# An antibody interface with an archaeal RBP11-like domain

A surface that mixes hydrophobic side chains with lysines sets a binder two tasks at once: it must shield the nonpolar groups from water, and it must do so without stranding a charge. Such a site, formed by helices, strands and the N-terminus, was examined here on an archaeal DNA-directed RNA polymerase RBP11-like dimerisation domain-containing protein. The binder was an antibody Fv. All structures and binding outcomes came from computational prediction, and none was measured in an experiment.

Target sequence: MIKMEKVVFEKNKIKLMFKPFDQGMLNAINKKIWEDKSVKKSGFQVTHPEVGEAIFTLETEKTDAKKVWNNAVAELKKQFKEISN

Starting antibody: VH: EVQLVESGAEVKKPGASVKVSCKASGYSSTNQFIHWVRQAPGQRLEWMGWIVPNNGDTKYSQKFQDRVTITRDTSASTAYMELSSLRSEDTAIYYCARQDPDIFELLGLDFSLKNIYWGQGTLVTVSS VL: QSALTQPASVSGSPGQSITISCTGTSSDVDYYDLVSWFQQHPGKAPKLMLYDDSKRPSGVSSRFSGSKSGNTASLTISGLQAEDEADYYCSSGAGYGTIVFGGGTKLTVL

Predicted starting complex, target first:
Amino acid sequence: MIKMEKVVFEKNKIKLMFKPFDQGMLNAINKKIWEDKSVKKSGFQVTHPEVGEAIFTLETEKTDAKKVWNNAVAELKKQFKEISN
Amino acid sequence: EVQLVESGAEVKKPGASVKVSCKASGYSSTNQFIHWVRQAPGQRLEWMGWIVPNNGDTKYSQKFQDRVTITRDTSASTAYMELSSLRSEDTAIYYCARQDPDIFELLGLDFSLKNIYWGQGTLVTVSS
Amino acid sequence: QSALTQPASVSGSPGQSITISCTGTSSDVDYYDLVSWFQQHPGKAPKLMLYDDSKRPSGVSSRFSGSKSGNTASLTISGLQAEDEADYYCSSGAGYGTIVFGGGTKLTVL
């Protein structure tokens, strides 16, 4: 089961720690995030490869970073359902 | 329909421990949460923690983390909550509740309570 | 942790509509997640009436509706009935399966 912890959680900036992380999933979420024009910075870094830890950073202009993240996850879920059906 | 059946009422003395069980009908190895929530007489609901029965992962509320232990027995489809060093203010009804989120619900920063199911509650009375 | 604030009680007459508010305090670190509403009759476990701010589970009457604006969520019950007399709790997630409950509102049907 994935574990996601809030390291930074501000209106226009979030950092989420994943341990373990899934690189394909984070890449897919990141691609969806960059479709939002309010994004200033988005990406993740593997911080402790031995234990599978990565930190995802998202910074936005005006639009809440939480909303951008949740929309990206919702869009990915929609695509996954279309493939599964 | 999912059903959760909790163990019977208990009377304990201060300083003792109590272990409440929660047995699920059709308990599976899916990624479900079993939450423990308590309610003292006339008080609000208090979330205590959760366990994922599939792998044993737990999370505890900060208020209870020093005194609560949540465990499971997957062969019996049962989760347990043990509260130690009981005090009279621990007199409450202890509920278990099941939630079965998908991976996208887990990734969301707005965690949904869709389809949560509750056990019937277990009264624990702490008195001298 | 930040609390969800509800009025201690509300009342209404049969057939009327009432609204119960649930107001969160926001902080720079935590935004309120999707709001759910639970009905609790005395001696019974809570029952989910609304989830994701406004969605009804199967089997819940359309008399129950919900909305959210800013950091305030509302539960509206139309066509009040005697059986609606109960305690009502709002709740919100705080990420990764954690749950925060409001203080509860006692609804009296006069």

Residues are numbered sequentially along each chain, not by an antibody numbering scheme. In the starting model, CDR-H3 made most of the contacts, with CDR-H1 and CDR-H2 near the target's N-terminus and CDR-L1 beside target Phe9 and Lys66. Each design made a single change to the best design so far and was compared with it.

## The strand–helix groove and the first CDR loops

Changing heavy-chain Leu109 to Asn, in CDR-H3, gave a far poorer predicted binder. The leucine had lain in a groove between strand residues Met4, Phe9 and Leu16 and helix residues Lys66 and Trp69 of the target, while its backbone hydrogen-bonded to target Asn70. With asparagine, no reliable binding arrangement emerged. The two side chains are similar in size, so the likely difficulty was placing a polar amide in largely nonpolar surroundings.

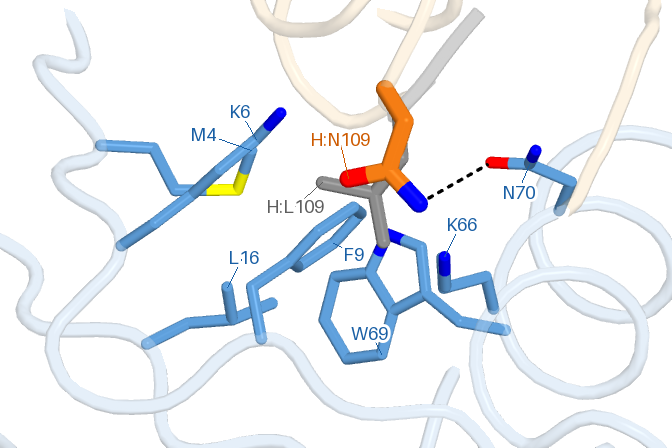
Heavy-chain Leu109 to Asn, with the old side chain in gray, the new one in orange and target residues, including Phe9, Leu16 and Trp69, in blue. Throughout, dashed lines are the polar contacts of just the one model drawn; the text follows the consensus of the predictions, so the two can differ.

When light-chain Asp28 was changed to Ser, in CDR-L1, predicted binding was improved. Neither residue kept a steady contact with the target, and heavy-chain Leu109 lost touch with target Met4, so the contacts did not explain the gain. Removing the charge may have altered how the loop sat. This became the best design so far, and the serine was carried forward.

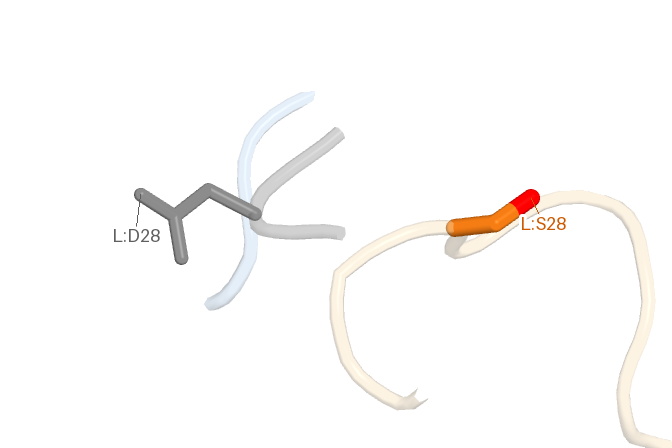
Light-chain Asp28 to Ser, with the old binder laid onto the new pose and no target residue near enough to be drawn.

The change of heavy-chain Asn31 to Tyr, in CDR-H1, was predicted to be severely damaging. Both side chains rested against target Met1, so the larger ring found no new partner. Elsewhere, light-chain Val29 lost its contact with target Phe9, but this hardly accounted for so large an effect. Asparagine was retained.

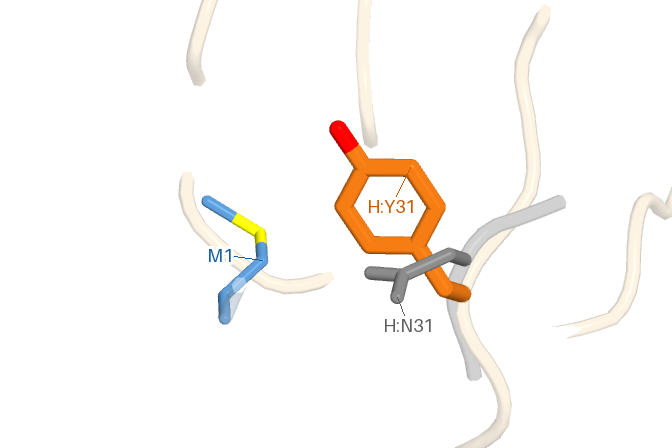
Heavy-chain Asn31 to Tyr beside target Met1.

## The groove and its polar rim

Heavy-chain Leu109 to Met was predicted to destabilize the complex greatly. Methionine kept the leucine's contacts with target Phe9, Leu16, Lys66 and Trp69, preserved the backbone hydrogen bond to Asn70 and also reached Ile14. An unfavorable approach of heavy-chain Lys114 to target Lys77 even disappeared. The contacts therefore offered no explanation. A flexible, unbranched chain may fill the groove less firmly than leucine does, in which case hydrophobicity alone would not be enough.

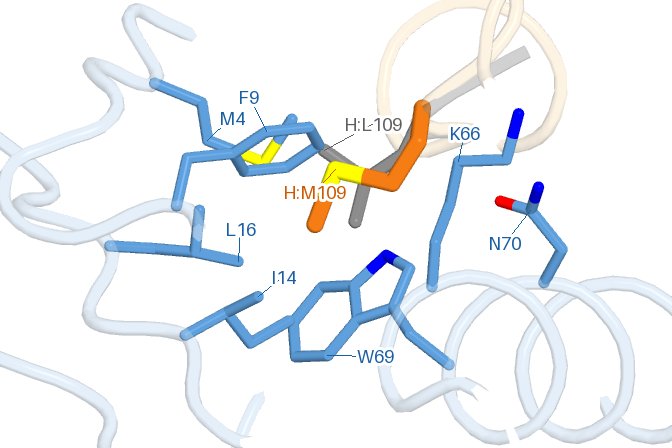
Heavy-chain Leu109 to Met among target Phe9, Ile14, Leu16, Lys66 and Trp69.

Predicted binding was reduced when the next residue in CDR-H3, heavy-chain Asp110, was changed to Glu. Aspartate had formed both a salt bridge with target Lys66 and a hydrogen bond with target Asn70, one helical turn away. Glutamate lay against the lysine and kept the salt bridge, but lost the hydrogen bond. Heavy-chain Leu109 regained target Met4, while light-chain Val29 left target Phe9. The extra methylene probably placed the carboxylate where it could not serve both partners.

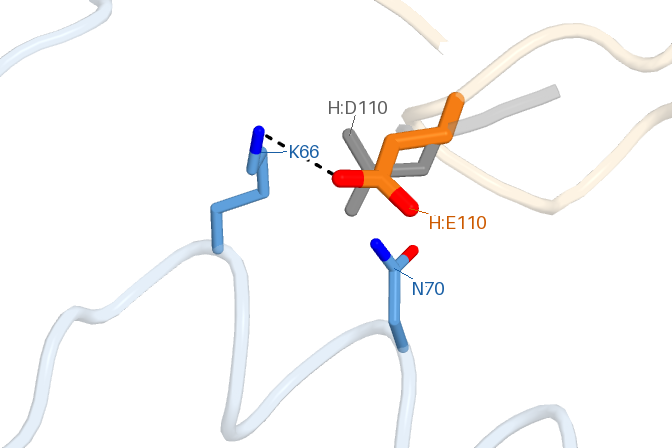
Heavy-chain Asp110 to Glu with target Lys66 and Asn70.

## The base and exposed face of CDR-H3

Heavy-chain Gln99 to Leu, at the base of CDR-H3, produced a better predicted binder. Neither side chain made lasting contact with the target, although light-chain Tyr96 now lay against target Lys3. The benefit was presumably indirect, perhaps because a hydrophobic residue supported the long loop more effectively. Leu99 joined light-chain Ser28 in the best design so far.

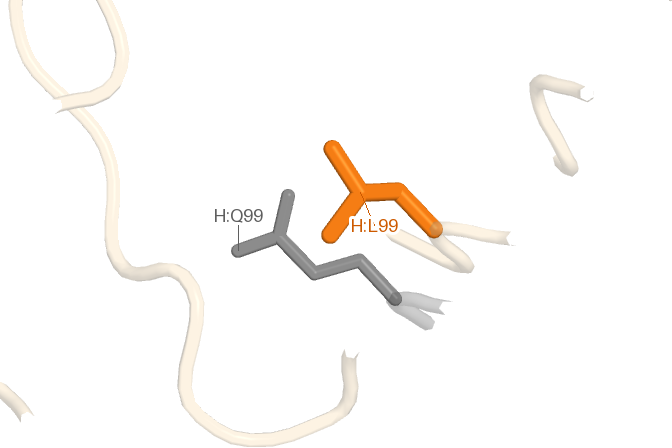
Heavy-chain Gln99 to Leu, with no target residue close enough to appear.

On this background, heavy-chain Leu109 to Thr was a poorer predicted binder. Threonine still touched target Phe9 and Trp69, and it added contact and hydrogen bonding with Asn70 as well as a backbone hydrogen bond to Lys6. However, it no longer reached target Lys66. Heavy-chain Asp110 also lost its hydrogen bond to target Asn70, and light-chain Ala94 lost its backbone bond to target Lys6. The new polar interactions thus seemed to displace existing ones, while the shorter side chain supplied less nonpolar surface.

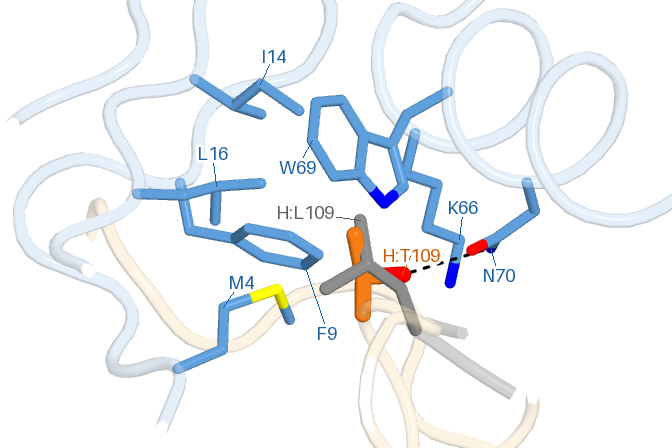
Heavy-chain Leu109 to Thr near target Phe9, Lys66, Trp69 and Asn70.

Changing heavy-chain Asp110 to Ser was predicted to destabilize the complex. The interactions with target Lys66 and Asn70 both vanished, and the antibody shifted so that the serine hydrogen-bonded to target Lys77 instead. In this pose, heavy-chain Phe104, Leu107 and Leu109 gained contacts with target Met25, Asp22 and Phe18, respectively. Among the losses were the salt bridge from heavy-chain Asp102 to target Lys77 and the contact of heavy-chain Phe104 with target Val73. The aspartate appeared to help fix the loop's position along the helix.

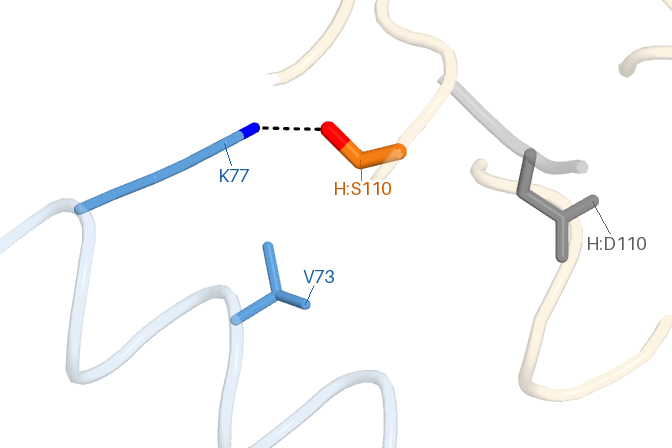
Heavy-chain Asp110 to Ser with target Val73 and Lys77, the old binder laid onto the new pose.

Heavy-chain Phe104 to Glu, also in CDR-H3, sharply reduced predicted binding. The phenyl ring had covered a helical patch formed by target Val73, Leu76, Lys77 and Phe80, and with glutamate the antibody could not be placed with confidence. A carboxylate might seem a natural partner for Lys77, but the rest of the patch is hydrophobic. The change probably sacrificed nonpolar burial and introduced a charge that was costly to remove from water.

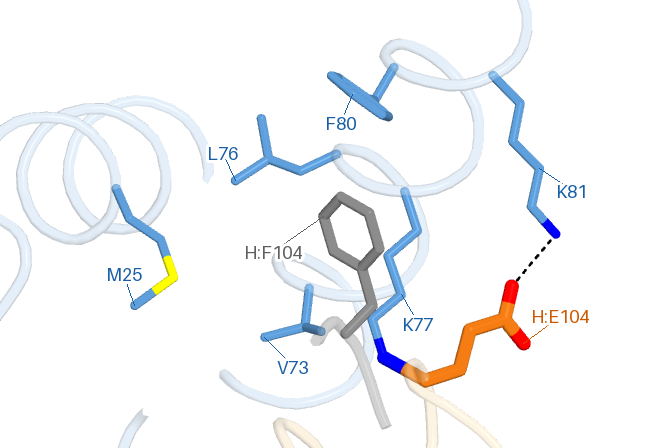
Heavy-chain Phe104 to Glu at the patch containing target Val73, Leu76, Lys77 and Phe80.

## The groove around Trp69 and Asn70

Heavy-chain Leu109 to Phe was predicted to be tolerated, leaving binding about the same. The ring preserved the leucine's contacts and backbone hydrogen bond, and extended to target Met4, Lys6, Leu16 and Asn70. Against this, heavy-chain Asp110 lost its salt bridge to target Lys66. At target Met1, heavy-chain Val52 and Leu106 withdrew while heavy-chain Asp57 made contact. The groove seemed able to accept a larger nonpolar group, with losses elsewhere offsetting the fuller packing. Leucine remained in place.

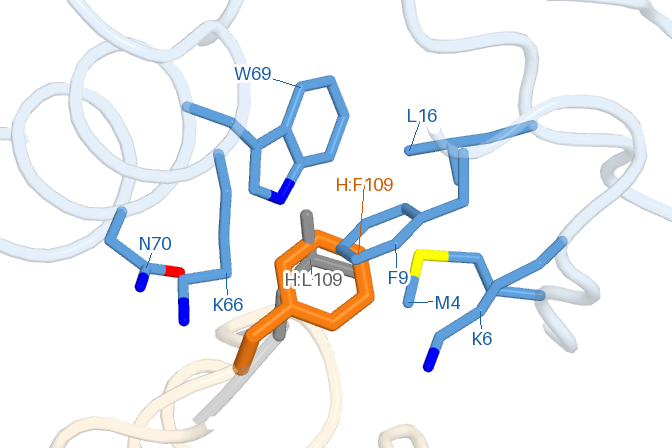
Heavy-chain Leu109 to Phe among target Met4, Lys6, Phe9, Leu16 and Trp69.

Heavy-chain Asp110 to Glu, now made with heavy-chain Leu99 present, gave a far poorer predicted binder. This time glutamate lay against target Asn70 and kept that hydrogen bond, but gave up the salt bridge to target Lys66. On each background it had satisfied only one of the aspartate's partners, which suggested that length mattered here as well as charge.

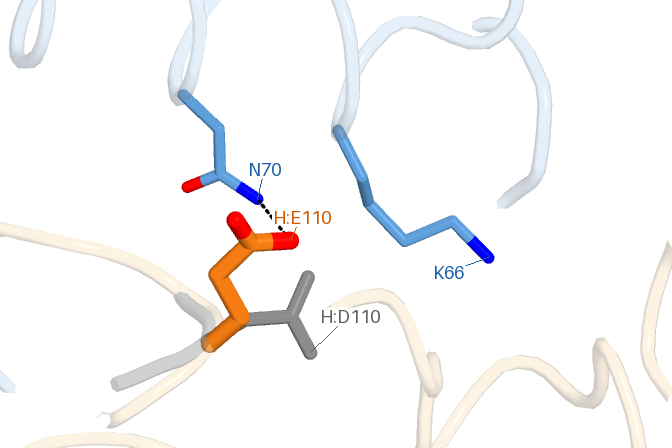
Heavy-chain Asp110 to Glu, on the Leu99 background, with target Lys66 and Asn70.

The change of heavy-chain Leu109 to Tyr was predicted to be damaging. Tyrosine retained the leucine's contacts and added target Met4 and Lys6, but unlike phenylalanine it did not engage Leu16. Light-chain Ser28 gained a hydrogen bond to target Asp64, whereas heavy-chain Leu106 left target Met1 and light-chain Ala94 lost its bond to target Lys6. Since phenylalanine had been tolerated, the hydroxyl was the probable liability, and it found no hydrogen-bonding partner on the target.

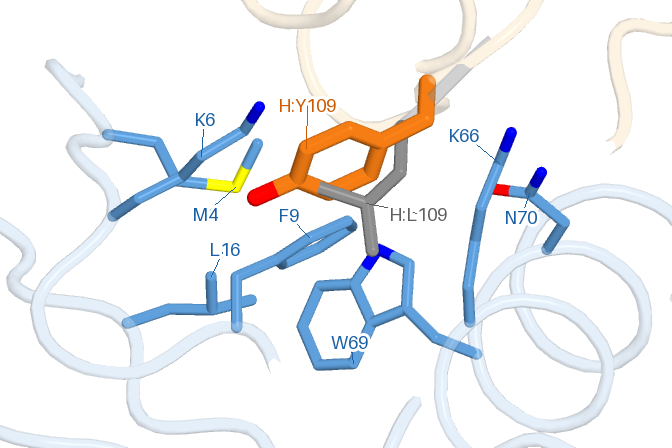
Heavy-chain Leu109 to Tyr near target Met4, Lys6, Phe9, Lys66 and Trp69.

## The target's N-terminal segment

With light-chain Ala94 changed to Ser, in CDR-L3, predicted binding was reduced. Alanine had made a backbone hydrogen bond to target Lys6, whereas serine made no steady contact. Nearby, light-chain Tyr96 lost both its hydrogen bond to the backbone of target Ile2 and its contact with target Lys3. Light-chain Tyr31 also stopped resting against target Lys66, although heavy-chain Leu109 reached target Met4. The added hydroxyl may have nudged the loop away from the N-terminal strand.

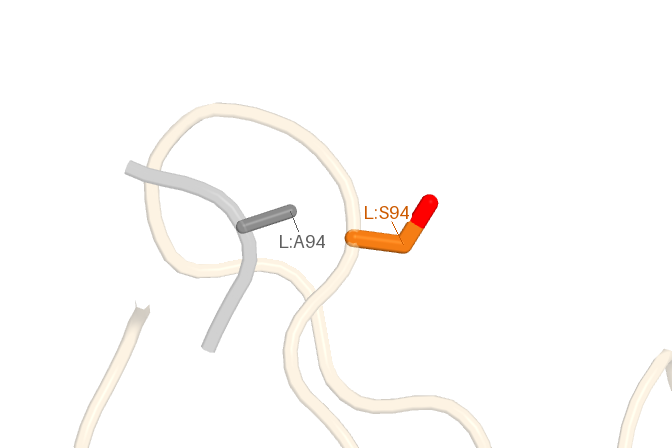
Light-chain Ala94 to Ser, with no target residue within drawing distance.

Heavy-chain Leu106 to Phe, in CDR-H3, was predicted to destabilize the complex severely. Each side chain touched target Met1, and no other contact changed, so the contacts left the result unexplained. The ring may have been too bulky or rigid for the space between the loop and the N-terminus.

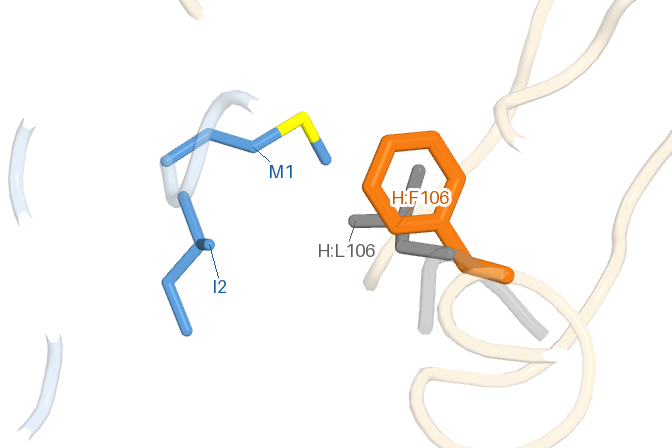
Heavy-chain Leu106 to Phe beside target Met1 and Ile2.

Heavy-chain Asn31 to Tyr was made again and was predicted to be advantageous. Asparagine had only grazed target Met1 on this background, and tyrosine established a proper contact, as suits an aromatic ring beside a methionine. Yet the same change had been severely damaging in an antibody that differed only in having heavy-chain Gln99. Tyrosine may help only where asparagine has drifted from Met1, but the contacts did not fully explain the reversal. Tyr31 was kept in the best design so far.

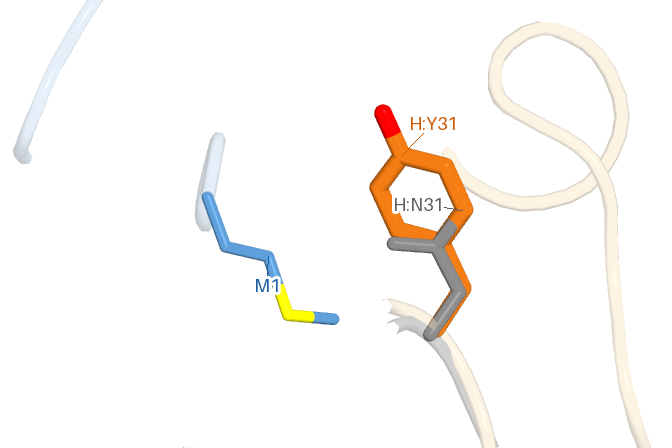
Heavy-chain Asn31 to Tyr, on the Leu99 background, next to target Met1.

## CDR-H3 from stem to groove

Heavy-chain Pro101 to Leu, early in CDR-H3, was predicted to stabilize the complex. Neither residue consistently touched the target, but the surrounding contacts rearranged. Heavy-chain Leu107 gained target Ile2 and lost Val73, heavy-chain Leu109 gained target Lys6 and lost Leu16, and heavy-chain Phe33 left target Met1. Release from proline's backbone constraint may have let the loop settle differently. This design became the best so far.

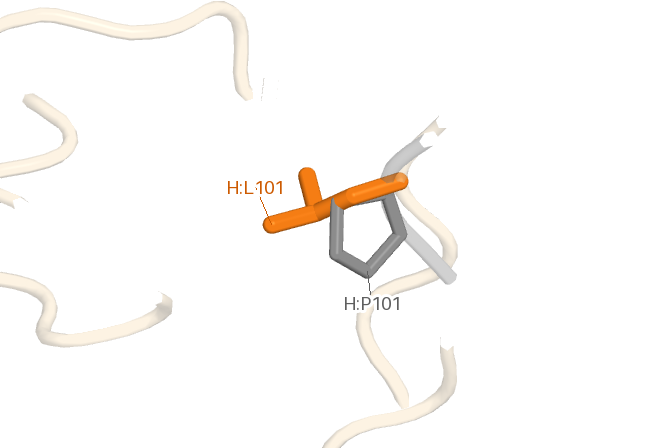
Heavy-chain Pro101 to Leu, with no target residue near enough to show.

Changing heavy-chain Leu109 to Ser yielded a far poorer predicted binder. Serine kept the backbone hydrogen bond to target Asn70 and added a further bond to it, but of the leucine's packing partners, target Lys6, Phe9, Lys66 and Trp69, only Phe9 remained. Heavy-chain Asp110 lost both of its polar interactions, and light-chain Tyr96 left target Met4. Restored contacts of heavy-chain Phe33 with target Met1 and heavy-chain Leu107 with target Val73 did not compensate. The small polar side chain probably left the groove underfilled and its neighbor poorly positioned.

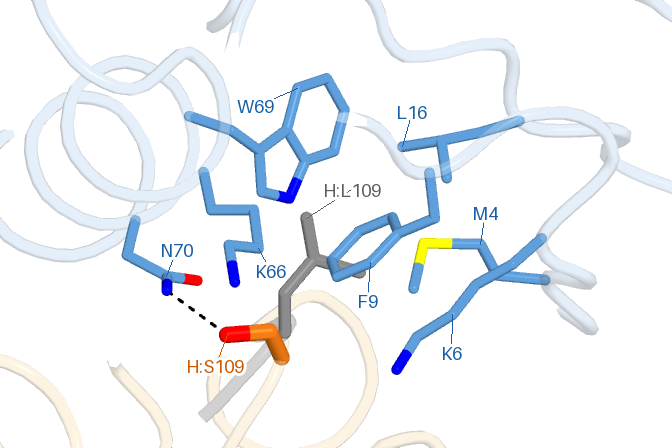
Heavy-chain Leu109 to Ser in the groove lined by target Lys6, Phe9, Lys66, Trp69 and Asn70.

## The interface as a whole

The best design overall combined light-chain Asp28 to Ser with heavy-chain Gln99 to Leu, Asn31 to Tyr and Pro101 to Leu. It was a far better predicted binder than the starting antibody, and its interface was modelled with confidence.

Final antibody: VH: EVQLVESGAEVKKPGASVKVSCKASGYSSTYQFIHWVRQAPGQRLEWMGWIVPNNGDTKYSQKFQDRVTITRDTSASTAYMELSSLRSEDTAIYYCARLDLDIFELLGLDFSLKNIYWGQGTLVTVSS VL: QSALTQPASVSGSPGQSITISCTGTSSSVDYYDLVSWFQQHPGKAPKLMLYDDSKRPSGVSSRFSGSKSGNTASLTISGLQAEDEADYYCSSGAGYGTIVFGGGTKLTVL

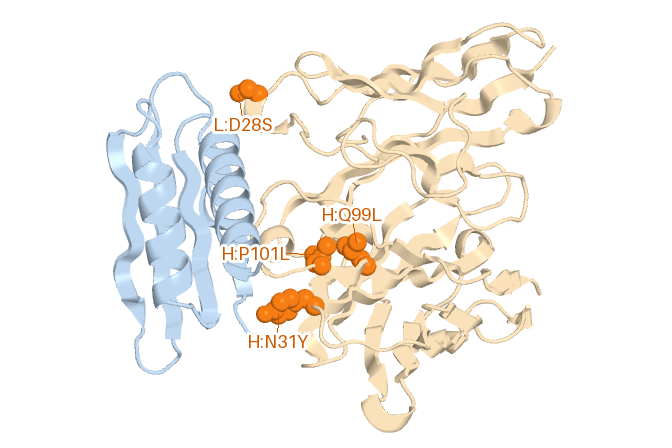
The final complex, with the target in pale blue, the antibody in pale orange and side chains that differ from the start as orange spheres.

The predictions favored nonpolar CDR-H3 anchors: phenylalanine at heavy-chain 104 over target Val73, Leu76 and Phe80, and leucine or phenylalanine at heavy-chain 109 beside target Phe9 and Trp69. At the rim they favored aspartate at heavy-chain 110, which could engage target Lys66 and Asn70 together. The final model also paired heavy-chain Asp57 and Asp102 with target Lys3 and Lys77 and laid heavy-chain Leu107 against target Ile2 and Met25, although these positions were never varied.

Along the target's N-terminal segment, the predictions preferred leucine at heavy-chain 106, alanine at light-chain 94 and, only once heavy-chain Leu99 was present, tyrosine at heavy-chain 31. The other gains came from residues without steady target contact: serine at light-chain 28 and leucine at heavy-chain 99 and 101. The predictions argued against a negative charge at heavy-chain 104, a ring at 106, polar residues or methionine at 109, and a longer or uncharged side chain at 110.